# Substitutions in a minibinder against a Pseudomonas tail fiber assembly protein

The target was a tail fiber assembly protein from Pseudomonas, or possibly one domain of it: MRTIYAQLTADNKILNWFLSPQDPEYWPGIVEMQEDDQRFLNWLNPPVDAIAVQSAILAGLTQTATAQKLALADRISTLNDSVRLQLVTPEETLELPLRIAQLESWQAYAVYLGRVTGQDGWPSEVEWPEQPATGLELPAHGMGESSA

The starting design was a 94-residue minibinder: QPNAFDRIFASRYNQLQKLERIAERVEEGGEPDEKAIEKIEPLLENAKEELEEIKEFLERLAKESDDDEVYDLFIQIIEEMEDFLEEILERIRR

All structures and outcomes here were computed rather than measured, with each effect drawn from a comparison of predicted interfaces.

## Along the binder's first two helices

With isoleucine in place of Leu43, in helix 2, the binder was predicted to bind the target about as well as before. Neither version could be placed on the target with confidence, so the starting design remained the template, the best design so far and the basis for the next candidate.

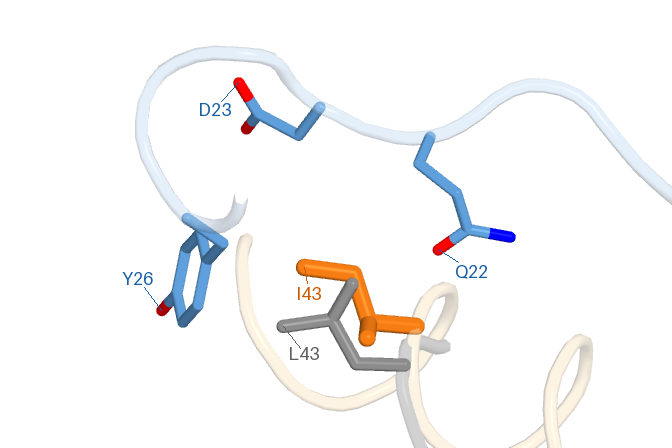
Isoleucine (orange) in place of binder Leu43 (gray), with target Gln22, Asp23 and Tyr26 in blue. Dashes in these pictures mark polar contacts in a single prediction; some don't hold up in repeat predictions, and the text doesn't count them.

The candidate with glutamine in place of Asn46, also in helix 2, was expected to bind about as strongly as the template. The side chain kept its amide and grew by one carbon, but the binder's position stayed uncertain, and Asn46 was retained.

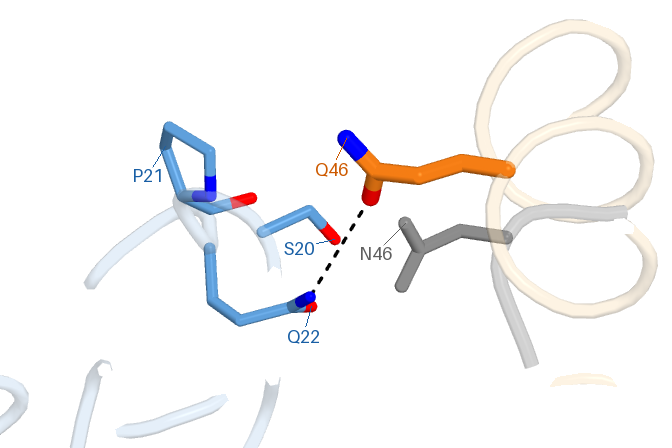
Glutamine in place of binder Asn46, with target Ser20, Pro21 and Gln22.

For valine in place of Lys18, in helix 1, the predicted verdict on binding was neutral. Trading a long, positive side chain for a short, hydrophobic one produced no reliable pose, and the template stood.

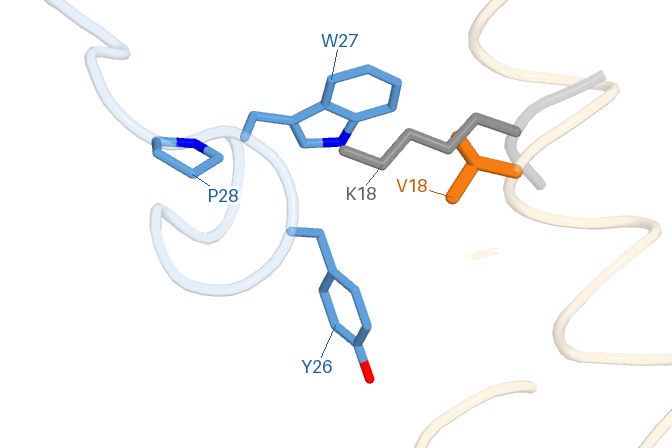
Valine in place of binder Lys18, with target Tyr26, Trp27 and Pro28.

Alanine in place of Glu50 left the design a weaker binder in the prediction. It cut an acidic side chain on helix 2 down to a methyl group, though with both poses uncertain, no contact could explain the loss. Glu50 stayed.

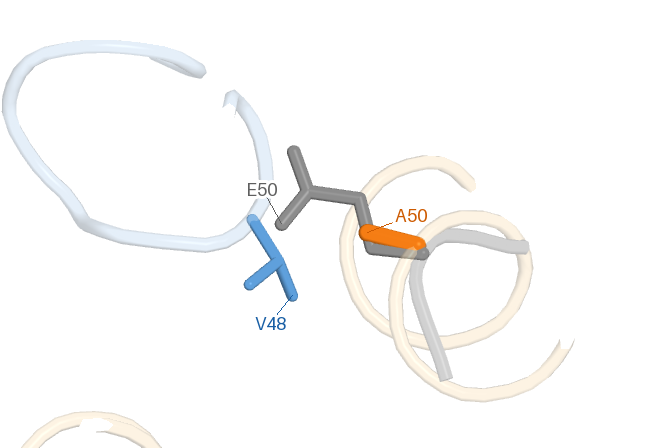
Alanine in place of binder Glu50, with the old binder laid onto the new pose and target Val48 drawn.

With glutamine in place of Glu56, the modelled interface was about as stable as before. Removing this negative charge from helix 2 did not settle the binder on the target, and the substitution was set aside.

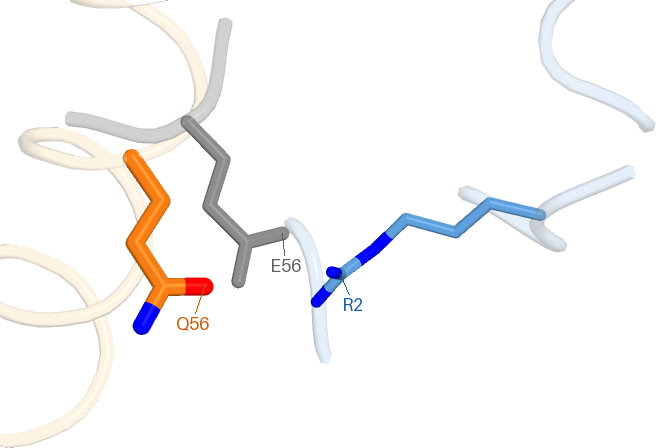
Glutamine in place of binder Glu56, with target Arg2.

Compared with the template, histidine in place of Phe57 gave an essentially flat result for computed binding. The smaller, more polar ring on helix 2 left the pose unresolved, so phenylalanine was kept.

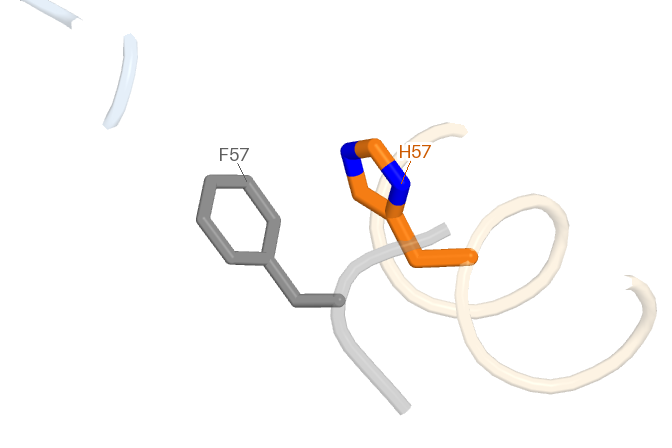
Histidine in place of binder Phe57, with the old binder laid onto the new pose and no target residue near enough to draw.

With proline in place of Glu50, the binder was predicted to bind worse, and the candidate was dropped. There were no dependable contacts to consult. Proline can disrupt a helix, but helix-friendly alanine had also fared worse, suggesting that the loss of glutamate itself mattered.

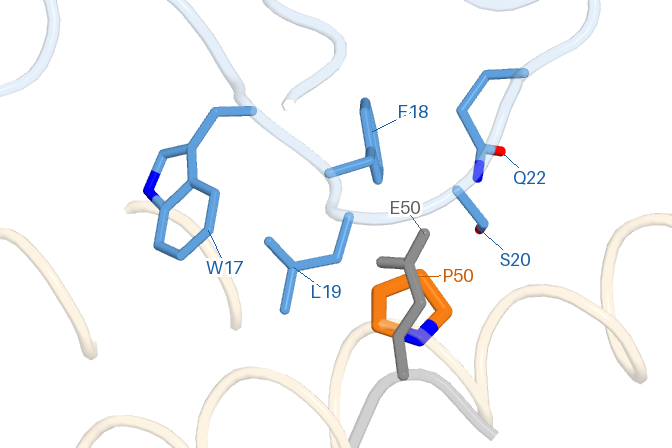
Proline in place of binder Glu50, with target Trp17, Phe18, Leu19, Ser20 and Gln22.

The candidate carrying glutamate in place of Gln15 was expected to bind about as tightly as the template. Helix 1 gained a negative charge with little change of shape, and its placement remained doubtful. Gln15 stayed.

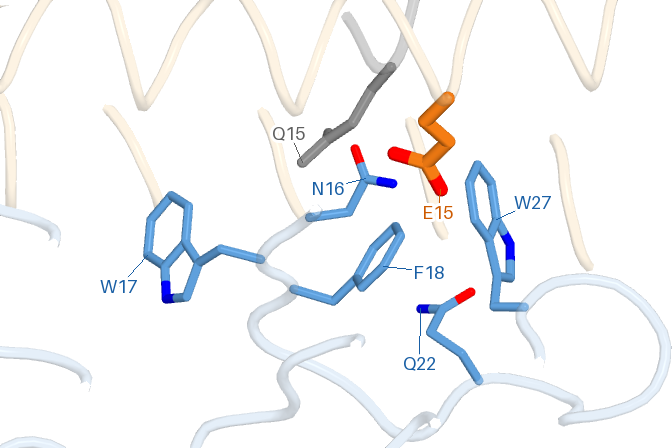
Glutamate in place of binder Gln15, with target Asn16, Trp17, Phe18, Gln22 and Trp27.

For serine in place of Glu56, the computed verdict was neutral. Like glutamine at this helix 2 position, the small, uncharged serine brought no trustworthy pose and was not adopted.

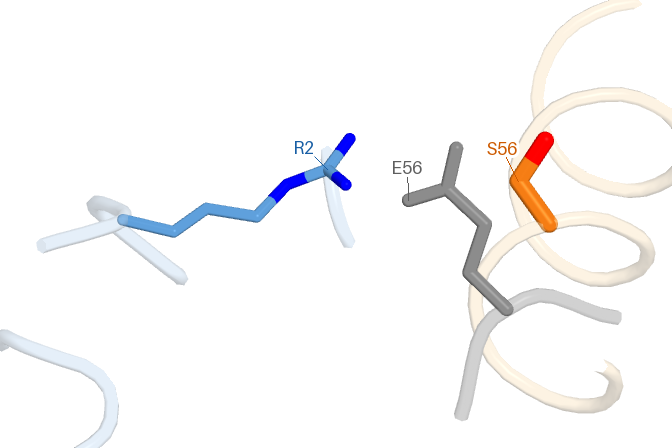
Serine in place of binder Glu56, with target Arg2.

Phenylalanine in place of Arg12 left a design predicted to be a roughly equal binder. An aromatic ring replaced a positive charge on helix 1 without resolving how the proteins met, so the starting design was still the template.

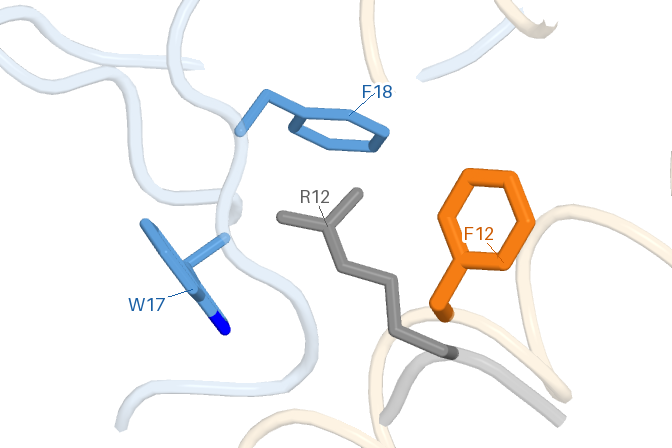
Phenylalanine in place of binder Arg12, with target Trp17 and Phe18.

## Around the target's loop from Leu19 to Trp27

With isoleucine in place of the binder's Leu19, the modelled interface was more stable. The binder now had a pose that could be interpreted, yet Ile19, in helix 1, made no consistent contact with the target, so its contacts did not explain the gain. Isoleucine branches closer to the backbone than leucine and may have altered how the helix sat against its neighbors. This candidate became the template.

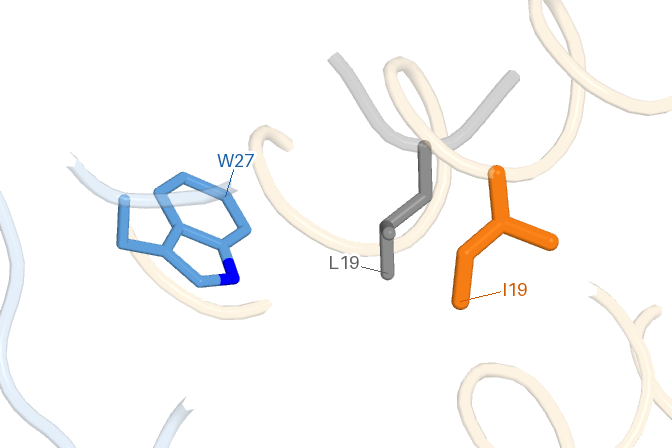
Isoleucine in place of binder Leu19, with target Trp27.

The candidate with tryptophan in place of Lys18 was predicted to bind less strongly than the template. On helix 1, the lysine had rested against target Tyr26 and Trp27 and formed a hydrogen bond to the backbone of Tyr26. With tryptophan, the pose became uncertain again.

Lysine has a flexible hydrocarbon stem that can lie along aromatic rings, and a bulky, rigid indole may have fitted that space poorly. Valine had made little difference here, but in a design with no settled pose to lose. Lys18 was retained.

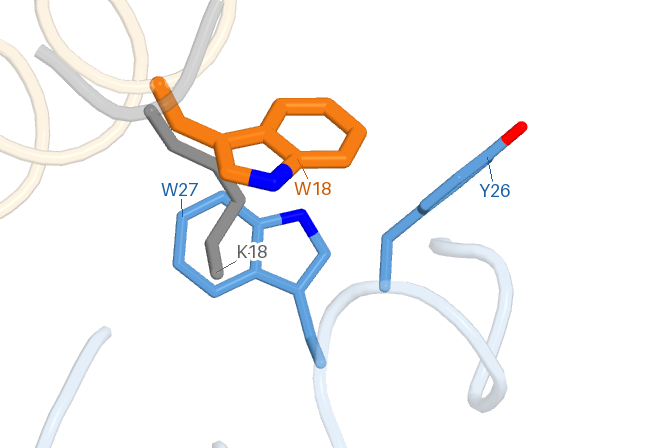
Tryptophan in place of binder Lys18, with target Tyr26 and Trp27.

For leucine in place of Glu50, the predicted verdict was strongly unfavorable. From helix 2, the glutamate had packed against target Phe18 and Leu19. It had also hydrogen-bonded to the backbone of target Leu19 and Ser20 and to the side chains of Ser20 and Gln22. The leucine candidate could not be placed reliably at all.

Loops often expose backbone amide groups that a carboxylate can pair with, whereas leucine's side chain offers only a greasy surface. Alanine, proline and leucine all lack that hydrogen-bonding ability, which is a likely reason all three fared worse. The template kept Glu50.

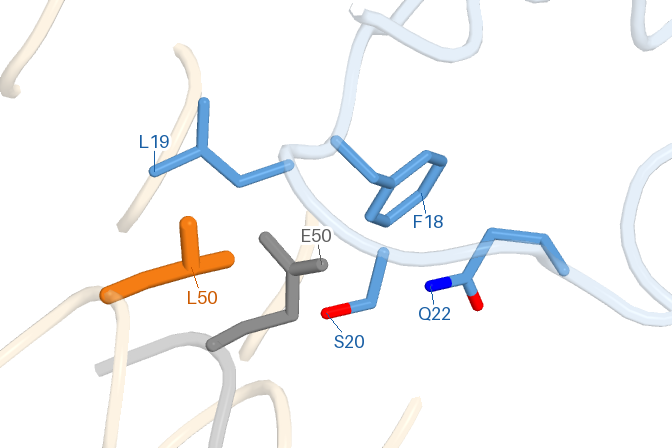
Leucine in place of binder Glu50, with target Phe18, Leu19, Ser20 and Gln22.

With aspartate in place of Ile22, the interface was predicted to be more stable. The isoleucine on helix 1 had simply leaned on target Tyr26, while aspartate kept that contact and added a hydrogen bond to it. Tyrosine carries a hydroxyl on its ring, so a polar partner may have suited it better than a purely hydrophobic one.

Contacts also changed farther along the helix. Binder Ile8 and Ser11 gained packing against target Trp43, and binder Arg12 against target Trp17. Meanwhile, binder Arg7 lost touch with target Leu44, and Ser11 lost both its contact with target Asn16 and its hydrogen bond to the backbone of target Trp17. The gain may therefore have reflected this resettling as well as the new bond. Asp22 joined Ile19 in the template.

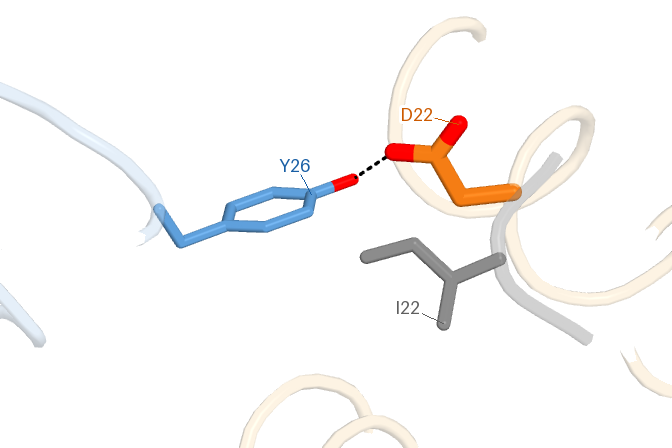
Aspartate in place of binder Ile22, with target Tyr26.

## Helix 1 and the target's aromatic side chains

Against the template, glycine in place of Arg7 was strongly negative for computed binding. The arginine, early in helix 1, had hydrogen-bonded to the backbone of target Trp43 and lain against Trp43 and Pro46. Glycine made no lasting contact, and the binder shifted on the target.

Binder Ile8 came away from target Trp17 and Leu44, and binder Ser11 from target Trp43. New contacts, from binder Arg12 to target Phe18 and from binder Phe57 to target Ile4 and Glu35, did not compensate. The long arginine probably anchored this end of the helix, although glycine's flexibility may also have loosened the helix itself. Arg7 stayed.

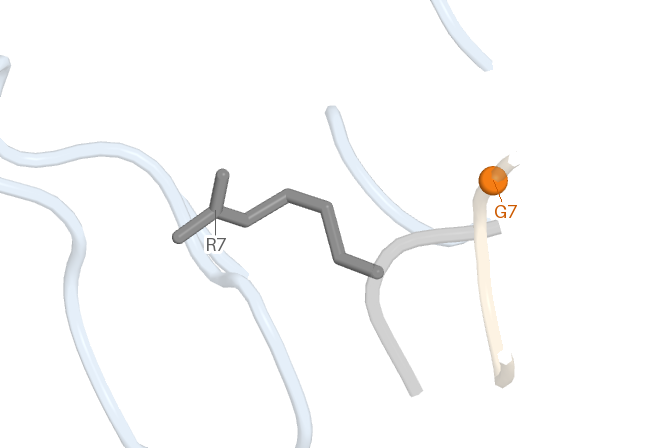
Glycine in place of binder Arg7, with the old binder laid onto the new pose and no target residue near enough to draw.

With tyrosine in place of Asp22, the binder was predicted to bind about equally well. The new ring on helix 1 packed against target Tyr26 but did not keep aspartate's hydrogen bond. The backbone of binder Ile19 formed one to Tyr26 instead, while binder Glu50 lost its bond to target Gln22.

A negative charge at binder position 22 thus seemed unnecessary. The aspartate and tyrosine candidates each combined packing against target Tyr26 with an added hydrogen bond to it, which may be why they fared alike. Asp22 remained in the template.

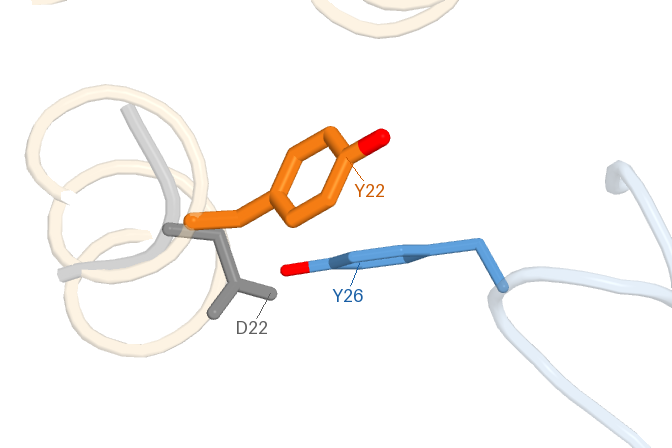
Tyrosine in place of binder Asp22, with target Tyr26.

The candidate with serine in place of Gln15 was expected to bind less strongly than the template. From the middle of helix 1, glutamine had reached a target strand, hydrogen-bonding to Asn16 and the backbone of Trp17, while also touching target Phe18 and Trp27. Serine kept those aromatic contacts but made neither bond, and binder Ile8 lost contact with target Trp43.

Although polar, serine was probably too short to span the gap. The earlier neutral result with glutamate, which has glutamine's length, fitted that reading, though it came without a reliable pose. Gln15 was kept.

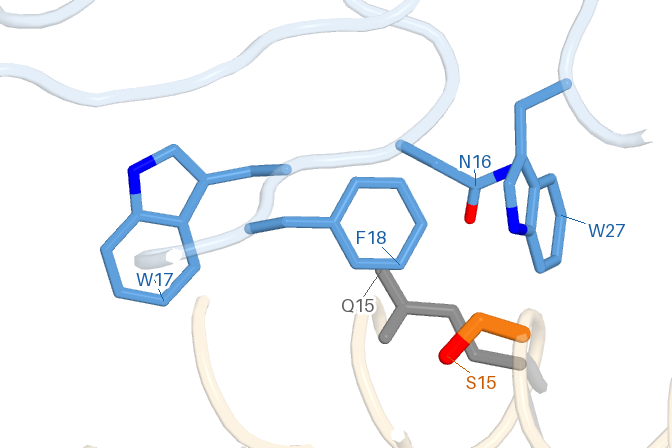
Serine in place of binder Gln15, with target Asn16, Trp17, Phe18 and Trp27.

Leucine in place of Ser11 earned a favorable verdict for predicted binding. The small serine on helix 1 had touched only target Trp43, whereas leucine packed against target Asn16, Trp17 and Trp43. A larger hydrophobic side chain plausibly filled the space beside the two tryptophans and covered more of their nonpolar surface. Binder Glu50 lost its hydrogen bond to target Gln22, which suggested that this particular bond was dispensable. Leu11 was carried forward.

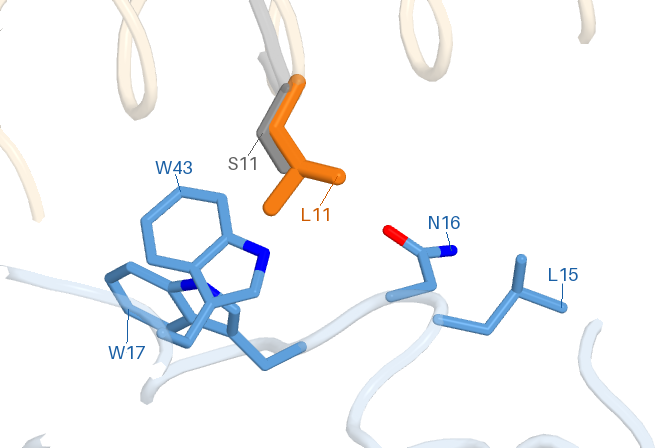
Leucine in place of binder Ser11, with target Leu15, Asn16, Trp17 and Trp43.

## The whole interface

The best design overall carried leucine in place of Ser11, isoleucine in place of Leu19 and aspartate in place of Ile22. It was predicted to bind far better than the starting design, and its interface was modelled with confidence.

Its sequence was: QPNAFDRIFALRYNQLQKIERDAERVEEGGEPDEKAIEKIEPLLENAKEELEEIKEFLERLAKESDDDEVYDLFIQIIEEMEDFLEEILERIRR

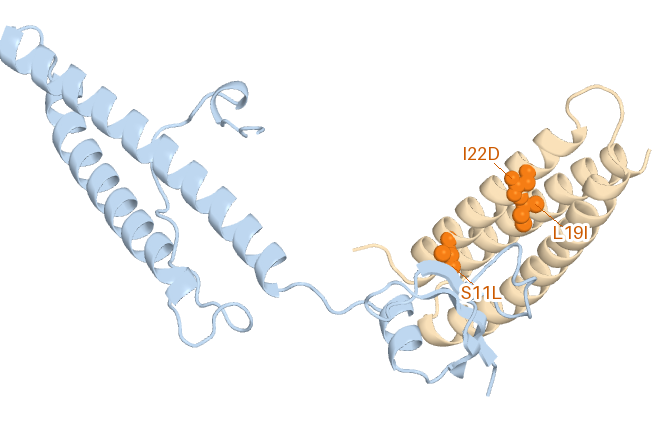
The whole final complex, with the target in pale blue, the binder in pale orange and the side chains that differ from the start as orange spheres.

The predictions favored a binder that laid two helices across the target's aromatic side chains and secured them with hydrogen bonds, often to the target's backbone. On helix 1, that meant a long hydrogen-bond donor, Arg7, at target Trp43, a sizeable hydrophobic residue, Leu11, beside target Trp17 and Trp43, and a polar residue with enough reach, Gln15, at target Asn16 and Trp17. Binder Ala4 and Ile8 added packing against target Leu44, while binder Ile8 and Arg12 also met target Trp17.

Near target Tyr26 and Trp27, the predictions favored the binder's flexible Lys18 together with Ile19, which touched both rings in the final complex. At binder position 22, aspartate improved on isoleucine and tyrosine did about as well as aspartate, each accompanied by an extra hydrogen bond from the binder to target Tyr26.

On helix 2, the clearest preference was for the carboxylate of Glu50 against the target loop at Leu19 and Ser20. Binder Ile54 and Phe57 covered target Trp17 and Leu19, and salt bridges joined binder Glu53 to target Arg2 and binder Arg60 to target Glu35, though no substitution tested those contacts in a settled pose.

The predictions disfavored glycine at binder position 7, a short serine at 15, a bulky tryptophan at 18 and every nonpolar replacement tried at 50. Added hydrophobic bulk was favored at position 11, beside the target's tryptophans, but wherever a tested side chain already bonded to the target's backbone, the predictions favored keeping it.